Student: Which surface of the target does this antibody Fv cover?

Tutor: The target is the bacterial electron transport complex subunit RsxB. The Fv lies across two short helices and their neighbouring loops, and reaches the basic N-terminal segment. All structures and binding changes here are computed, and none has been confirmed by measurement.

Student: The target sequence is: MSRKNKGKNKVTVYPDWCKGCGICVEFCPGKVLGLSLEGKAVVEREEDCIRCGFCELHCPDFAIVVSDKEPMENGLSEKDAETAPPKKKAGKGA

The starting Fv, numbered sequentially along each chain, is: VH: QVQLVQSGAEVKKPGASVKVSCKAFGYTFTSRAIHWVRQAPGQGLEWVGWILIYSGITNYAQKFQGRVTMTRDTSISTAYMELSRLRSDDTAVYYCARRGDYPAALAIWGQGTMVTVSS VL: DIQMTQSPSSVSASVGDRVTIACRASESVNVLLNWYQQRPGKAPQLLIYAADILHSGVPSRFSGSGSGTDFTLTINSLQPEDFATYYCQQFMSLSWTFGGGTKLEIK

The two are predicted to dock like this:
Amino acid sequence: MSRKNKGKNKVTVYPDWCKGCGICVEFCPGKVLGLSLEGKAVVEREEDCIRCGFCELHCPDFAIVVSDKEPMENGLSEKDAETAPPKKKAGKGA
Amino acid sequence: QVQLVQSGAEVKKPGASVKVSCKAFGYTFTSRAIHWVRQAPGQGLEWVGWILIYSGITNYAQKFQGRVTMTRDTSISTAYMELSRLRSDDTAVYYCARRGDYPAALAIWGQGTMVTVSS
Amino acid sequence: DIQMTQSPSSVSASVGDRVTIACRASESVNVLLNWYQQRPGKAPQLLIYAADILHSGVPSRFSGSGSGTDFTLTINSLQPEDFATYYCQQFMSLSWTFGGGTKLEIK
């Protein structure tokens, strides 16, 4: 079930928030996250993310967000295709 | 070859402390967490906690919180688990373990250390 | 803590049988569940990673399945070396928990 999500996820790390604890690197089942030379979490294998929720749940710095990858417009490959424009419903803003 | 070698069996009285060592060979010691898992005679596996070796950050099972301390000495590639205020129901084999290629899956285990707590 | 409940607690079977062992989590662990085999007198050995990935060197007669709260380990065509105790373990939480184990005995 969760492996069906590979290739559909955008993984974002906010390095100014990350203090380099290494939890996400040690435990990420897809090996998506590594440590930079500055000791901060970085995205290394985004395509292998299975959207298990682990890194978002356990990051003590709240520095990691996993979101839907934008569909690629006119693209045959997700890596090479452009992102489709987002469709936003009319409604009250936050 | 990757290997974890633990200290020898211990016999302790109730109320004492025990410190079990786990020496790592064949890999960069700071690159992997060390987990501690125990097993009472005839019983199942019980996770005690883990330590991230490079940072020293620890996480302990709730039942051991306040009684267990996990440390490491990177100069000799050795992790330690110390359990205090021992009770007879702490009698168990204590294993150290680390992951293999897959995160969070304990593929490499030490030989175990029998700790016996008796009056 | 996430409680892991294994069933049955023991099973008697013959060589060649198909055996299924269940593991249920008290809340969703996604696929973040491992299986271990422990033969008498030995340290546990990793069998299956993340619900359904066989560890290197594990025979193809072993398989795992499931997600969320309900997981199974299946042994097709049981062999003499498979008589052991099997444990599931979740890593969705930073506080890991094992199931109580399932002892597989020769009939």

Heavy-chain Ala33 in CDR-H1 rests against target Glu26 and makes a backbone hydrogen bond to it. Is Ala33→Arg good or bad for binding?

Tutor: Bad, by the prediction, so the start remains the incumbent, our best design so far. The variant has no reliable modelled pose, but arginine is probably too long for so close an approach.

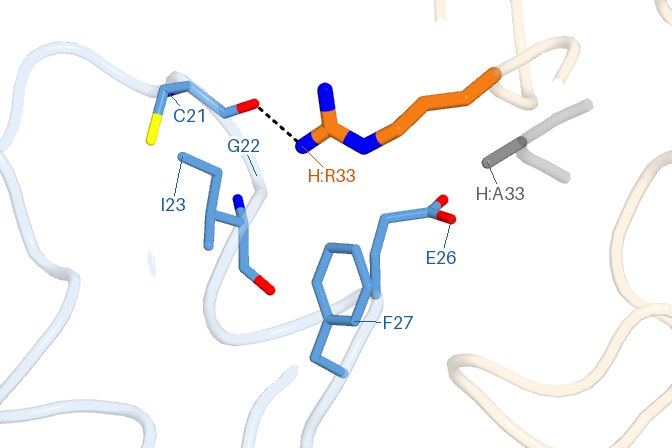
Heavy-chain Ala33→Arg, with the old side chain gray, the new one orange, and target residues including Ile23, Glu26 and Phe27 blue. The close-ups each come from a single predicted structure, whose polar contacts are dashed; a bond that most other predictions lack is treated as absent in the text.

Student: Next door, heavy-chain Arg32 only grazes target Glu26. What does Arg32→His do to affinity?

Tutor: Predicted affinity holds steady, and the incumbent stays. Histidine grazes the same glutamate, which suggests that neither side chain contributes much.

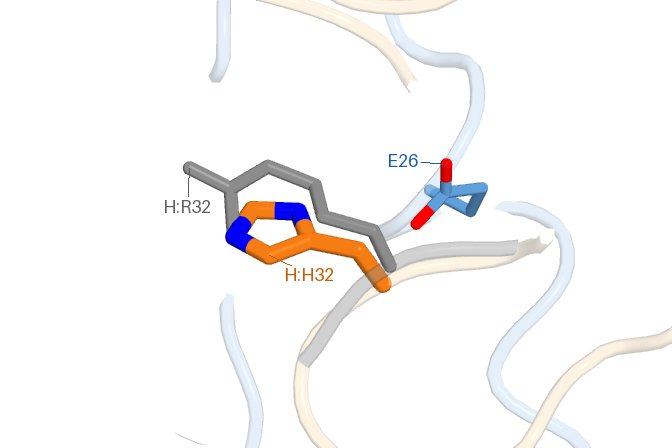
Heavy-chain Arg32→His beside target Glu26.

Student: Light-chain His55 in CDR-L2 has no lasting target contact, while Phe91 in CDR-L3 brushes target Phe27 and Phe54. Is binding stronger or weaker with His55→Glu + Phe91→Gly?

Tutor: Stronger, as modelled, and both edits carry forward. Glu55 remains out of contact and Gly91 just brushes target Phe54, but heavy-chain Tyr102 now meets target Pro29, and light-chain Met92 meets target Gly53. Removing the ring may let neighbouring loops settle closer, though neither edit can be credited alone.

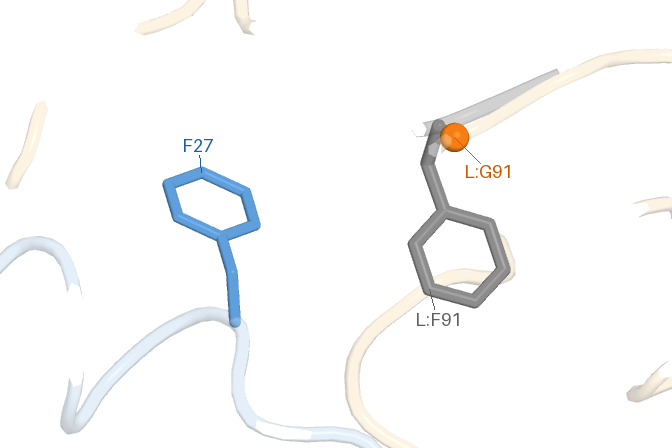
Light-chain Phe91→Gly near target Phe27.

Student: Besides touching target Gly53, light-chain Met92 makes a backbone hydrogen bond to target His58. Does Met92→Gln give the target a stronger partner than the incumbent?

Tutor: No, a far weaker one is predicted. Glutamine keeps the backbone bond but loses the Gly53 contact. Glycine leaves the target backbone exposed, and a flexible, nonpolar methionine probably covers it better than an amide that prefers water.

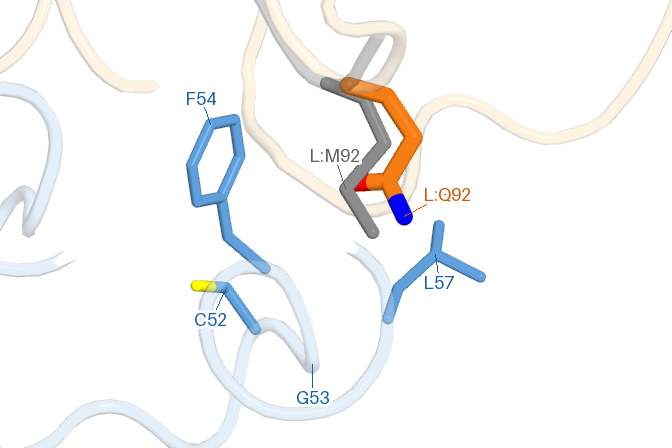
Light-chain Met92→Gln with target Cys52, Gly53, Phe54 and Leu57.

Student: Light-chain Asn30 in CDR-L1 sits against target Cys52. Good or bad for binding: Asn30→Asp?

Tutor: Bad in the model, so asparagine stays. Aspartate keeps that contact and adds a hydrogen bond to target Ser2, so the contacts don't explain the loss. Partly burying a charge is one possible cost.

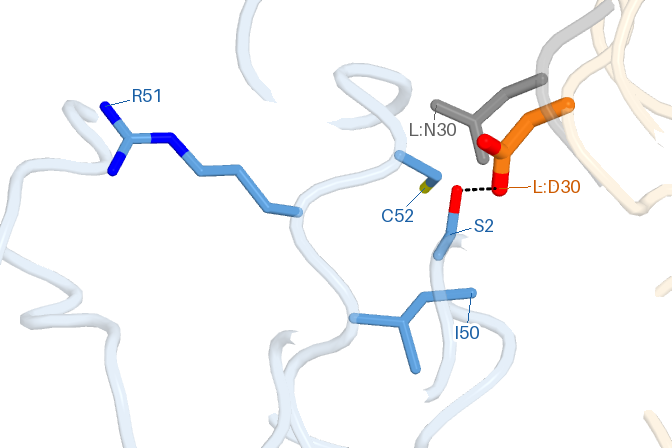
Light-chain Asn30→Asp among target Ser2, Ile50, Arg51 and Cys52.

Student: Heavy-chain Leu52 in CDR-H2 nestles against target Ile23, Glu26 and Phe27. How does Leu52→Phe affect affinity?

Tutor: It lowers predicted affinity sharply, and no dependable pose emerges. Leucine seems to fit this helix face closely, leaving too little room for a rigid ring, however hydrophobic.

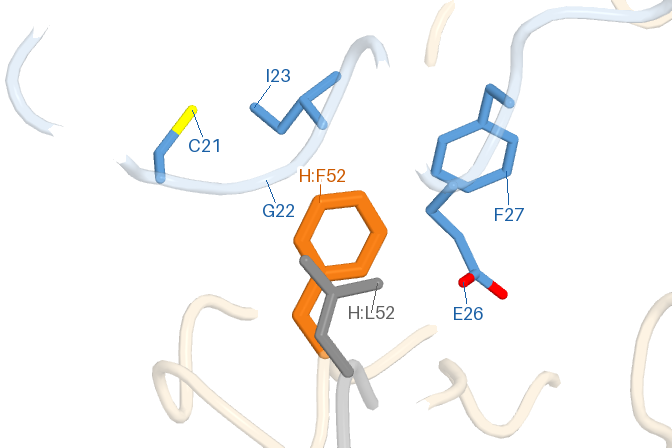
Heavy-chain Leu52→Phe facing target Ile23, Glu26 and Phe27.

Student: Light-chain Leu32 in CDR-L1 leans on target Pro29. Stronger or weaker with Leu32→Ser?

Tutor: Weaker, by computation. Serine makes no lasting contact, and heavy-chain Pro103 also loses touch with target Lys31. A small polar group probably cannot replace leucine's cover over the proline ring.

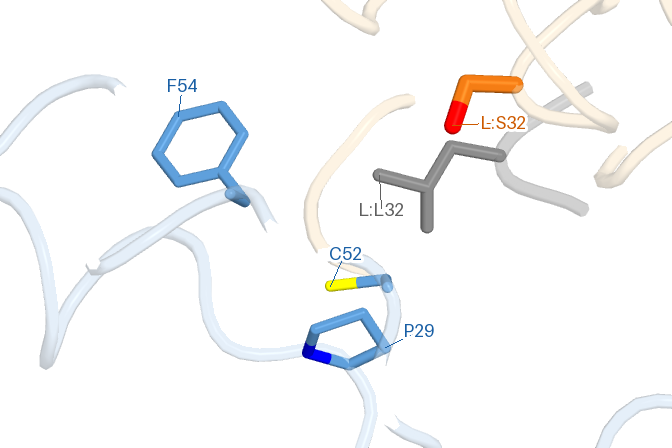
Light-chain Leu32→Ser with target Pro29, Cys52 and Phe54.

Student: Heavy-chain Ile57 in CDR-H2 touches target Cys21, and light-chain Trp96 in CDR-L3 touches target Phe27. Does Ile57→Val + Trp96→Met make a stronger partner?

Tutor: No, a weaker one is expected, and neither edit is kept. Valine still reaches Cys21, but methionine loses Phe27. Light-chain contacts with target Cys52 and Pro29 also go, as does a heavy-chain contact with target Lys31. The missing aromatic ring is the likelier cause, although valine may share the blame.

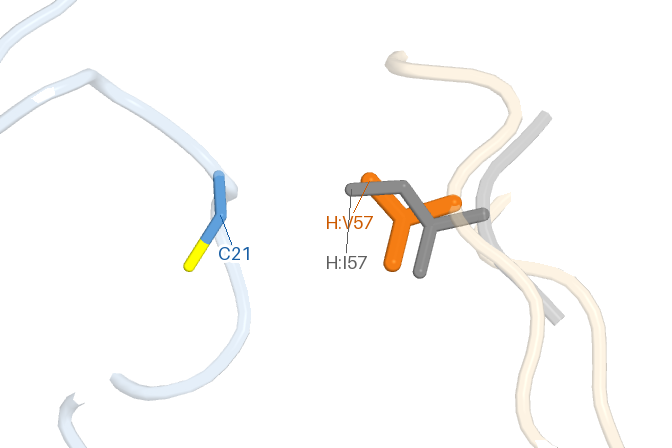
Heavy-chain Ile57→Val beside target Cys21.

Student: Heavy-chain Pro103 in CDR-H3 lies against target Phe27, Cys28, Pro29 and Lys31. Is Pro103→Asn good or bad?

Tutor: Good for predicted binding, and this variant becomes the incumbent. Asparagine itself only skims target Pro29. However, heavy-chain His35 now contacts target Phe27, and heavy-chain Arg99 trades its salt bridge with target Glu26 for a hydrogen bond to that residue's backbone. On the other side, heavy-chain Tyr102 leaves Pro29, and heavy-chain Arg32 nears the like-charged target Lys31. Releasing proline's backbone constraint may let the loop seat better overall.

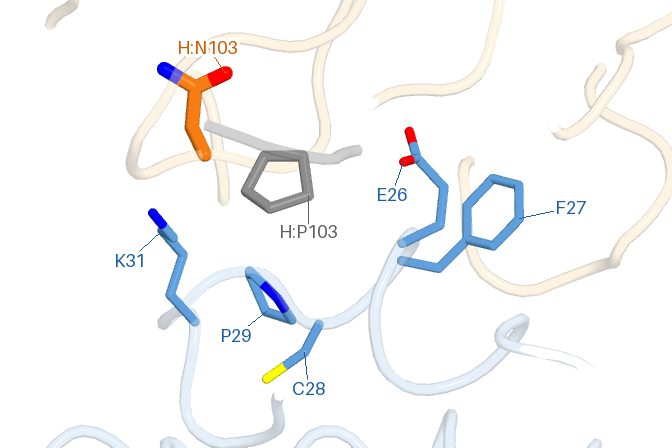
Heavy-chain Pro103→Asn with target Glu26, Phe27, Cys28, Pro29 and Lys31.

Student: Heavy-chain Arg99 now rests on target Glu26 and bonds to the backbones of Glu26 and Cys28, while heavy-chain Asn103 skims target Pro29. What does Arg99→Ser + Asn103→His do to affinity?

Tutor: Nothing meaningful in the prediction, so the incumbent stands. Serine hydrogen-bonds to Glu26, and histidine lightly touches target Cys28, Pro29 and Lys31. Heavy-chain Trp50 and Tyr102 lose target Ile23 and Lys31, respectively. Gains and losses may cancel.

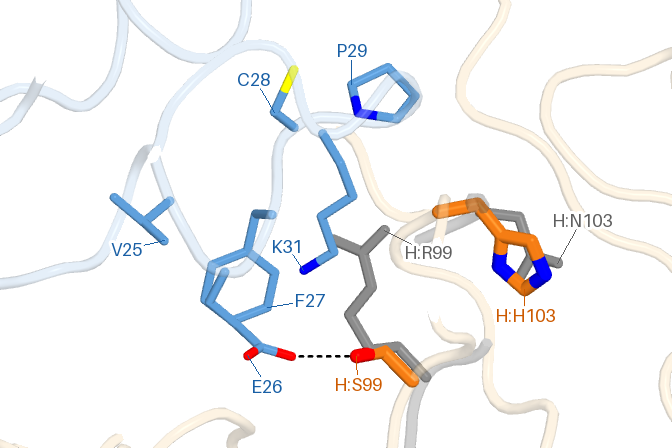
Heavy-chain Arg99→Ser + Asn103→His along target Val25 through Pro29, and Lys31.

Student: Heavy-chain Tyr54 in CDR-H2 contacts target Leu35, and light-chain Trp96 still contacts target Phe27. Does the Tyr54→Leu + Trp96→Phe variant bind more strongly or more weakly?

Tutor: Neither; modelled binding is about equal, and the edits are dropped. Leucine scarcely reaches Leu35, while phenylalanine holds on to Phe27. Since methionine loses that contact, an aromatic ring may be what counts at light-chain position 96, though both comparisons include a second edit.

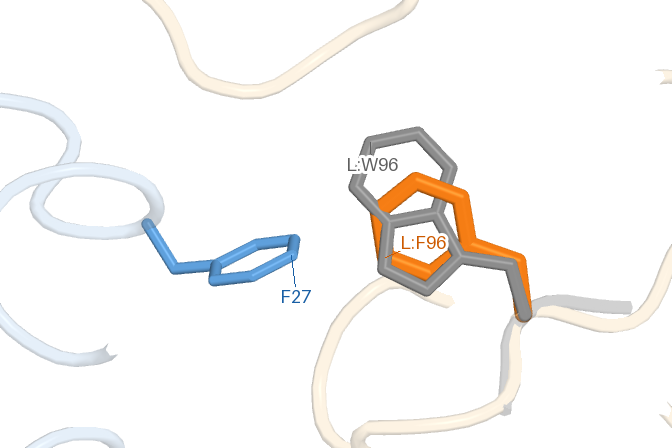
Light-chain Trp96→Phe against target Phe27.

Student: Light-chain Leu94 in CDR-L3 lies on target Phe54 and His58. Does Leu94→Asn offer the target a stronger partner?

Tutor: No, a weaker one, as computed. Asparagine hydrogen-bonds to His58 but gives up packing against both rings. The polar bond apparently fails to repay the lost hydrophobic contact.

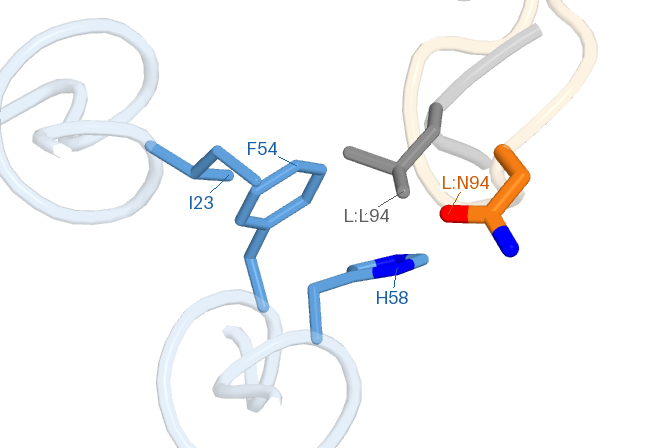
Light-chain Leu94→Asn with target Ile23, Phe54 and His58.

Student: In the incumbent, heavy-chain Ala33 holds target Glu26, and light-chain Leu94 covers those two rings. Good or bad together: Ala33→Arg + Leu94→Asn?

Tutor: Very bad for predicted binding, with no trustworthy pose to inspect. Each edit is unfavorable alone, and together they plausibly disturb the grip on both target helices.

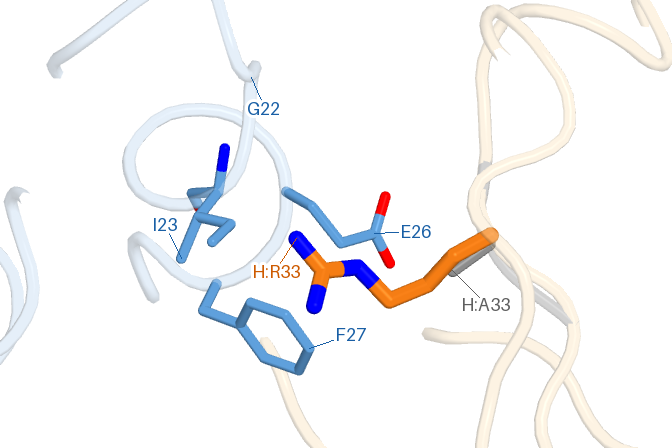
Heavy-chain Ala33→Arg, with the variant laid onto the earlier design's pose, near target Gly22, Ile23, Glu26 and Phe27.

Student: Light-chain Ile53 in CDR-L2 rests against target Arg3. What happens to affinity with Ile53→Asp?

Tutor: Predicted affinity rises, making this the incumbent. Aspartate forms a salt bridge with target Lys4, which also gains a salt bridge from light-chain Asp52 and a backbone hydrogen bond from light-chain Ala50. Light-chain Val31 lets go of target Ser2. Paired acids probably suit this basic segment better than an acid beside a hydrocarbon.

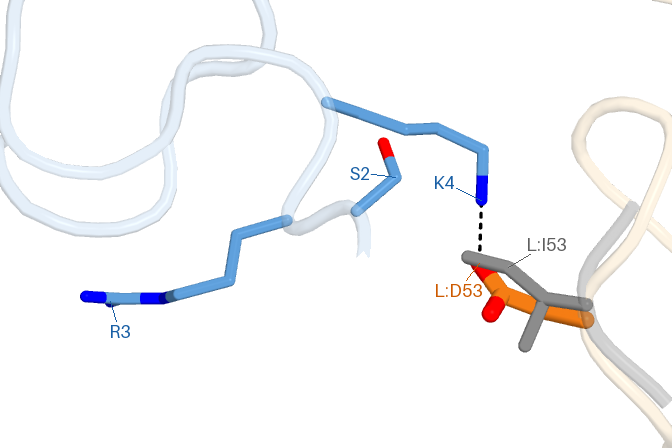
Light-chain Ile53→Asp beside target Ser2, Arg3 and Lys4.

Student: Light-chain Ala50 both touches target Lys4 and makes that backbone bond. Stronger or weaker with Ala50→Trp?

Tutor: Weaker in the model, so alanine stays. Tryptophan and light-chain Leu32 both pick up target Pro29, but position 50 loses its hold on Lys4. The bulky ring may crowd the lysine's place.

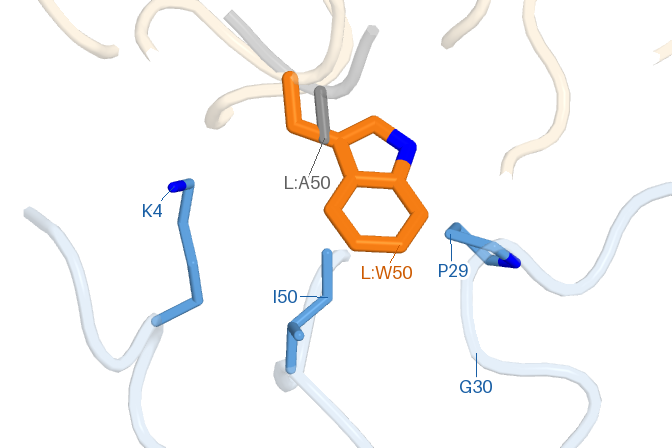
Light-chain Ala50→Trp with target Lys4, Pro29, Gly30 and Ile50.

Student: Heavy-chain Ala104 in CDR-H3 sits on target Phe27, and light-chain Gly91 hardly reaches target Phe54. Does Ala104→Ser + Gly91→Phe yield a stronger partner?

Tutor: No, the prediction is a weaker one. Serine keeps Phe27 and hydrogen-bonds to target Lys31 and the backbone from Glu26 to Cys28, while phenylalanine meets target Pro29. Heavy-chain Arg99 regains its Glu26 salt bridge, but loses its bond to Cys28 and presses against the like-charged Lys31. Light-chain Asn30 also loses a bond to the backbone of target Cys52. Repulsion, a buried hydroxyl or the restored ring could outweigh the gains; this pair cannot separate them.

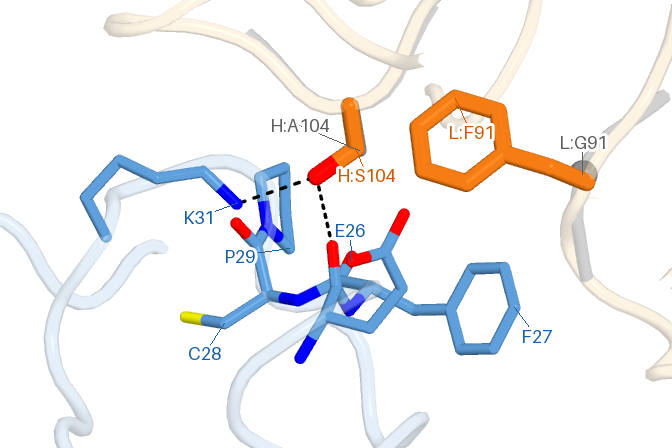
Heavy-chain Ala104→Ser + light-chain Gly91→Phe with target Glu26, Phe27, Cys28, Pro29 and Lys31.

Student: Which variant ranks best overall?

Tutor: The one carrying heavy-chain Pro103→Asn and light-chain His55→Glu + Phe91→Gly + Ile53→Asp. Its predicted binding is far better than the start's, and its interface is modelled with confidence.

Its sequence is: VH: QVQLVQSGAEVKKPGASVKVSCKAFGYTFTSRAIHWVRQAPGQGLEWVGWILIYSGITNYAQKFQGRVTMTRDTSISTAYMELSRLRSDDTAVYYCARRGDYNAALAIWGQGTMVTVSS VL: DIQMTQSPSSVSASVGDRVTIACRASESVNVLLNWYQQRPGKAPQLLIYAADDLESGVPSRFSGSGSGTDFTLTINSLQPEDFATYYCQQGMSLSWTFGGGTKLEIK

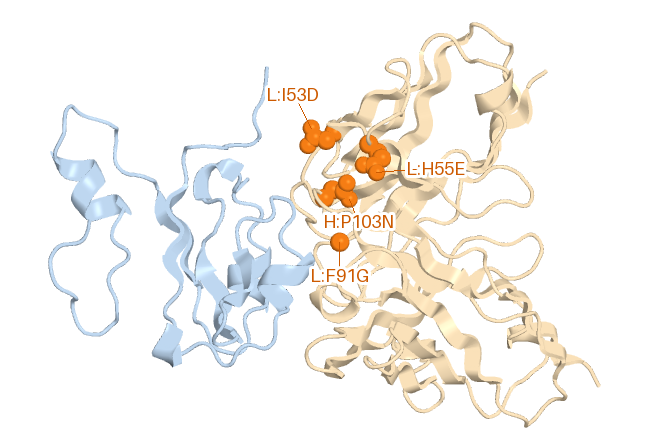
The whole final complex, with the target pale blue, the binder pale orange, and side chains that differ from the start as orange spheres.

Student: So what does this target want from a binder?

Tutor: The predictions favor closely fitted, mostly nonpolar cover over its two helices. Around target Ile23, Glu26 and Phe27, that means a small heavy-chain Ala33, an aliphatic heavy-chain Leu52 and probably an aromatic at light-chain 96, supported by heavy-chain His35, Trp50 and Ala104. Across target Cys52, Gly53, Phe54 and His58, it means hydrophobic light-chain Leu32, Met92 and Leu94.

Negative charge is favored near target Lys4, at light-chain 52 and 53, with a small residue at light-chain 50. Asparagine is preferred to proline at heavy-chain 103, and glycine may be preferable to phenylalanine at light-chain 91, though that rests on paired edits.

The predictions argue against bulk at heavy-chain 33 and 52 or light-chain 50, against aspartate at light-chain 30, and against polar replacements for the light-chain hydrophobic contacts, even when they add a hydrogen bond.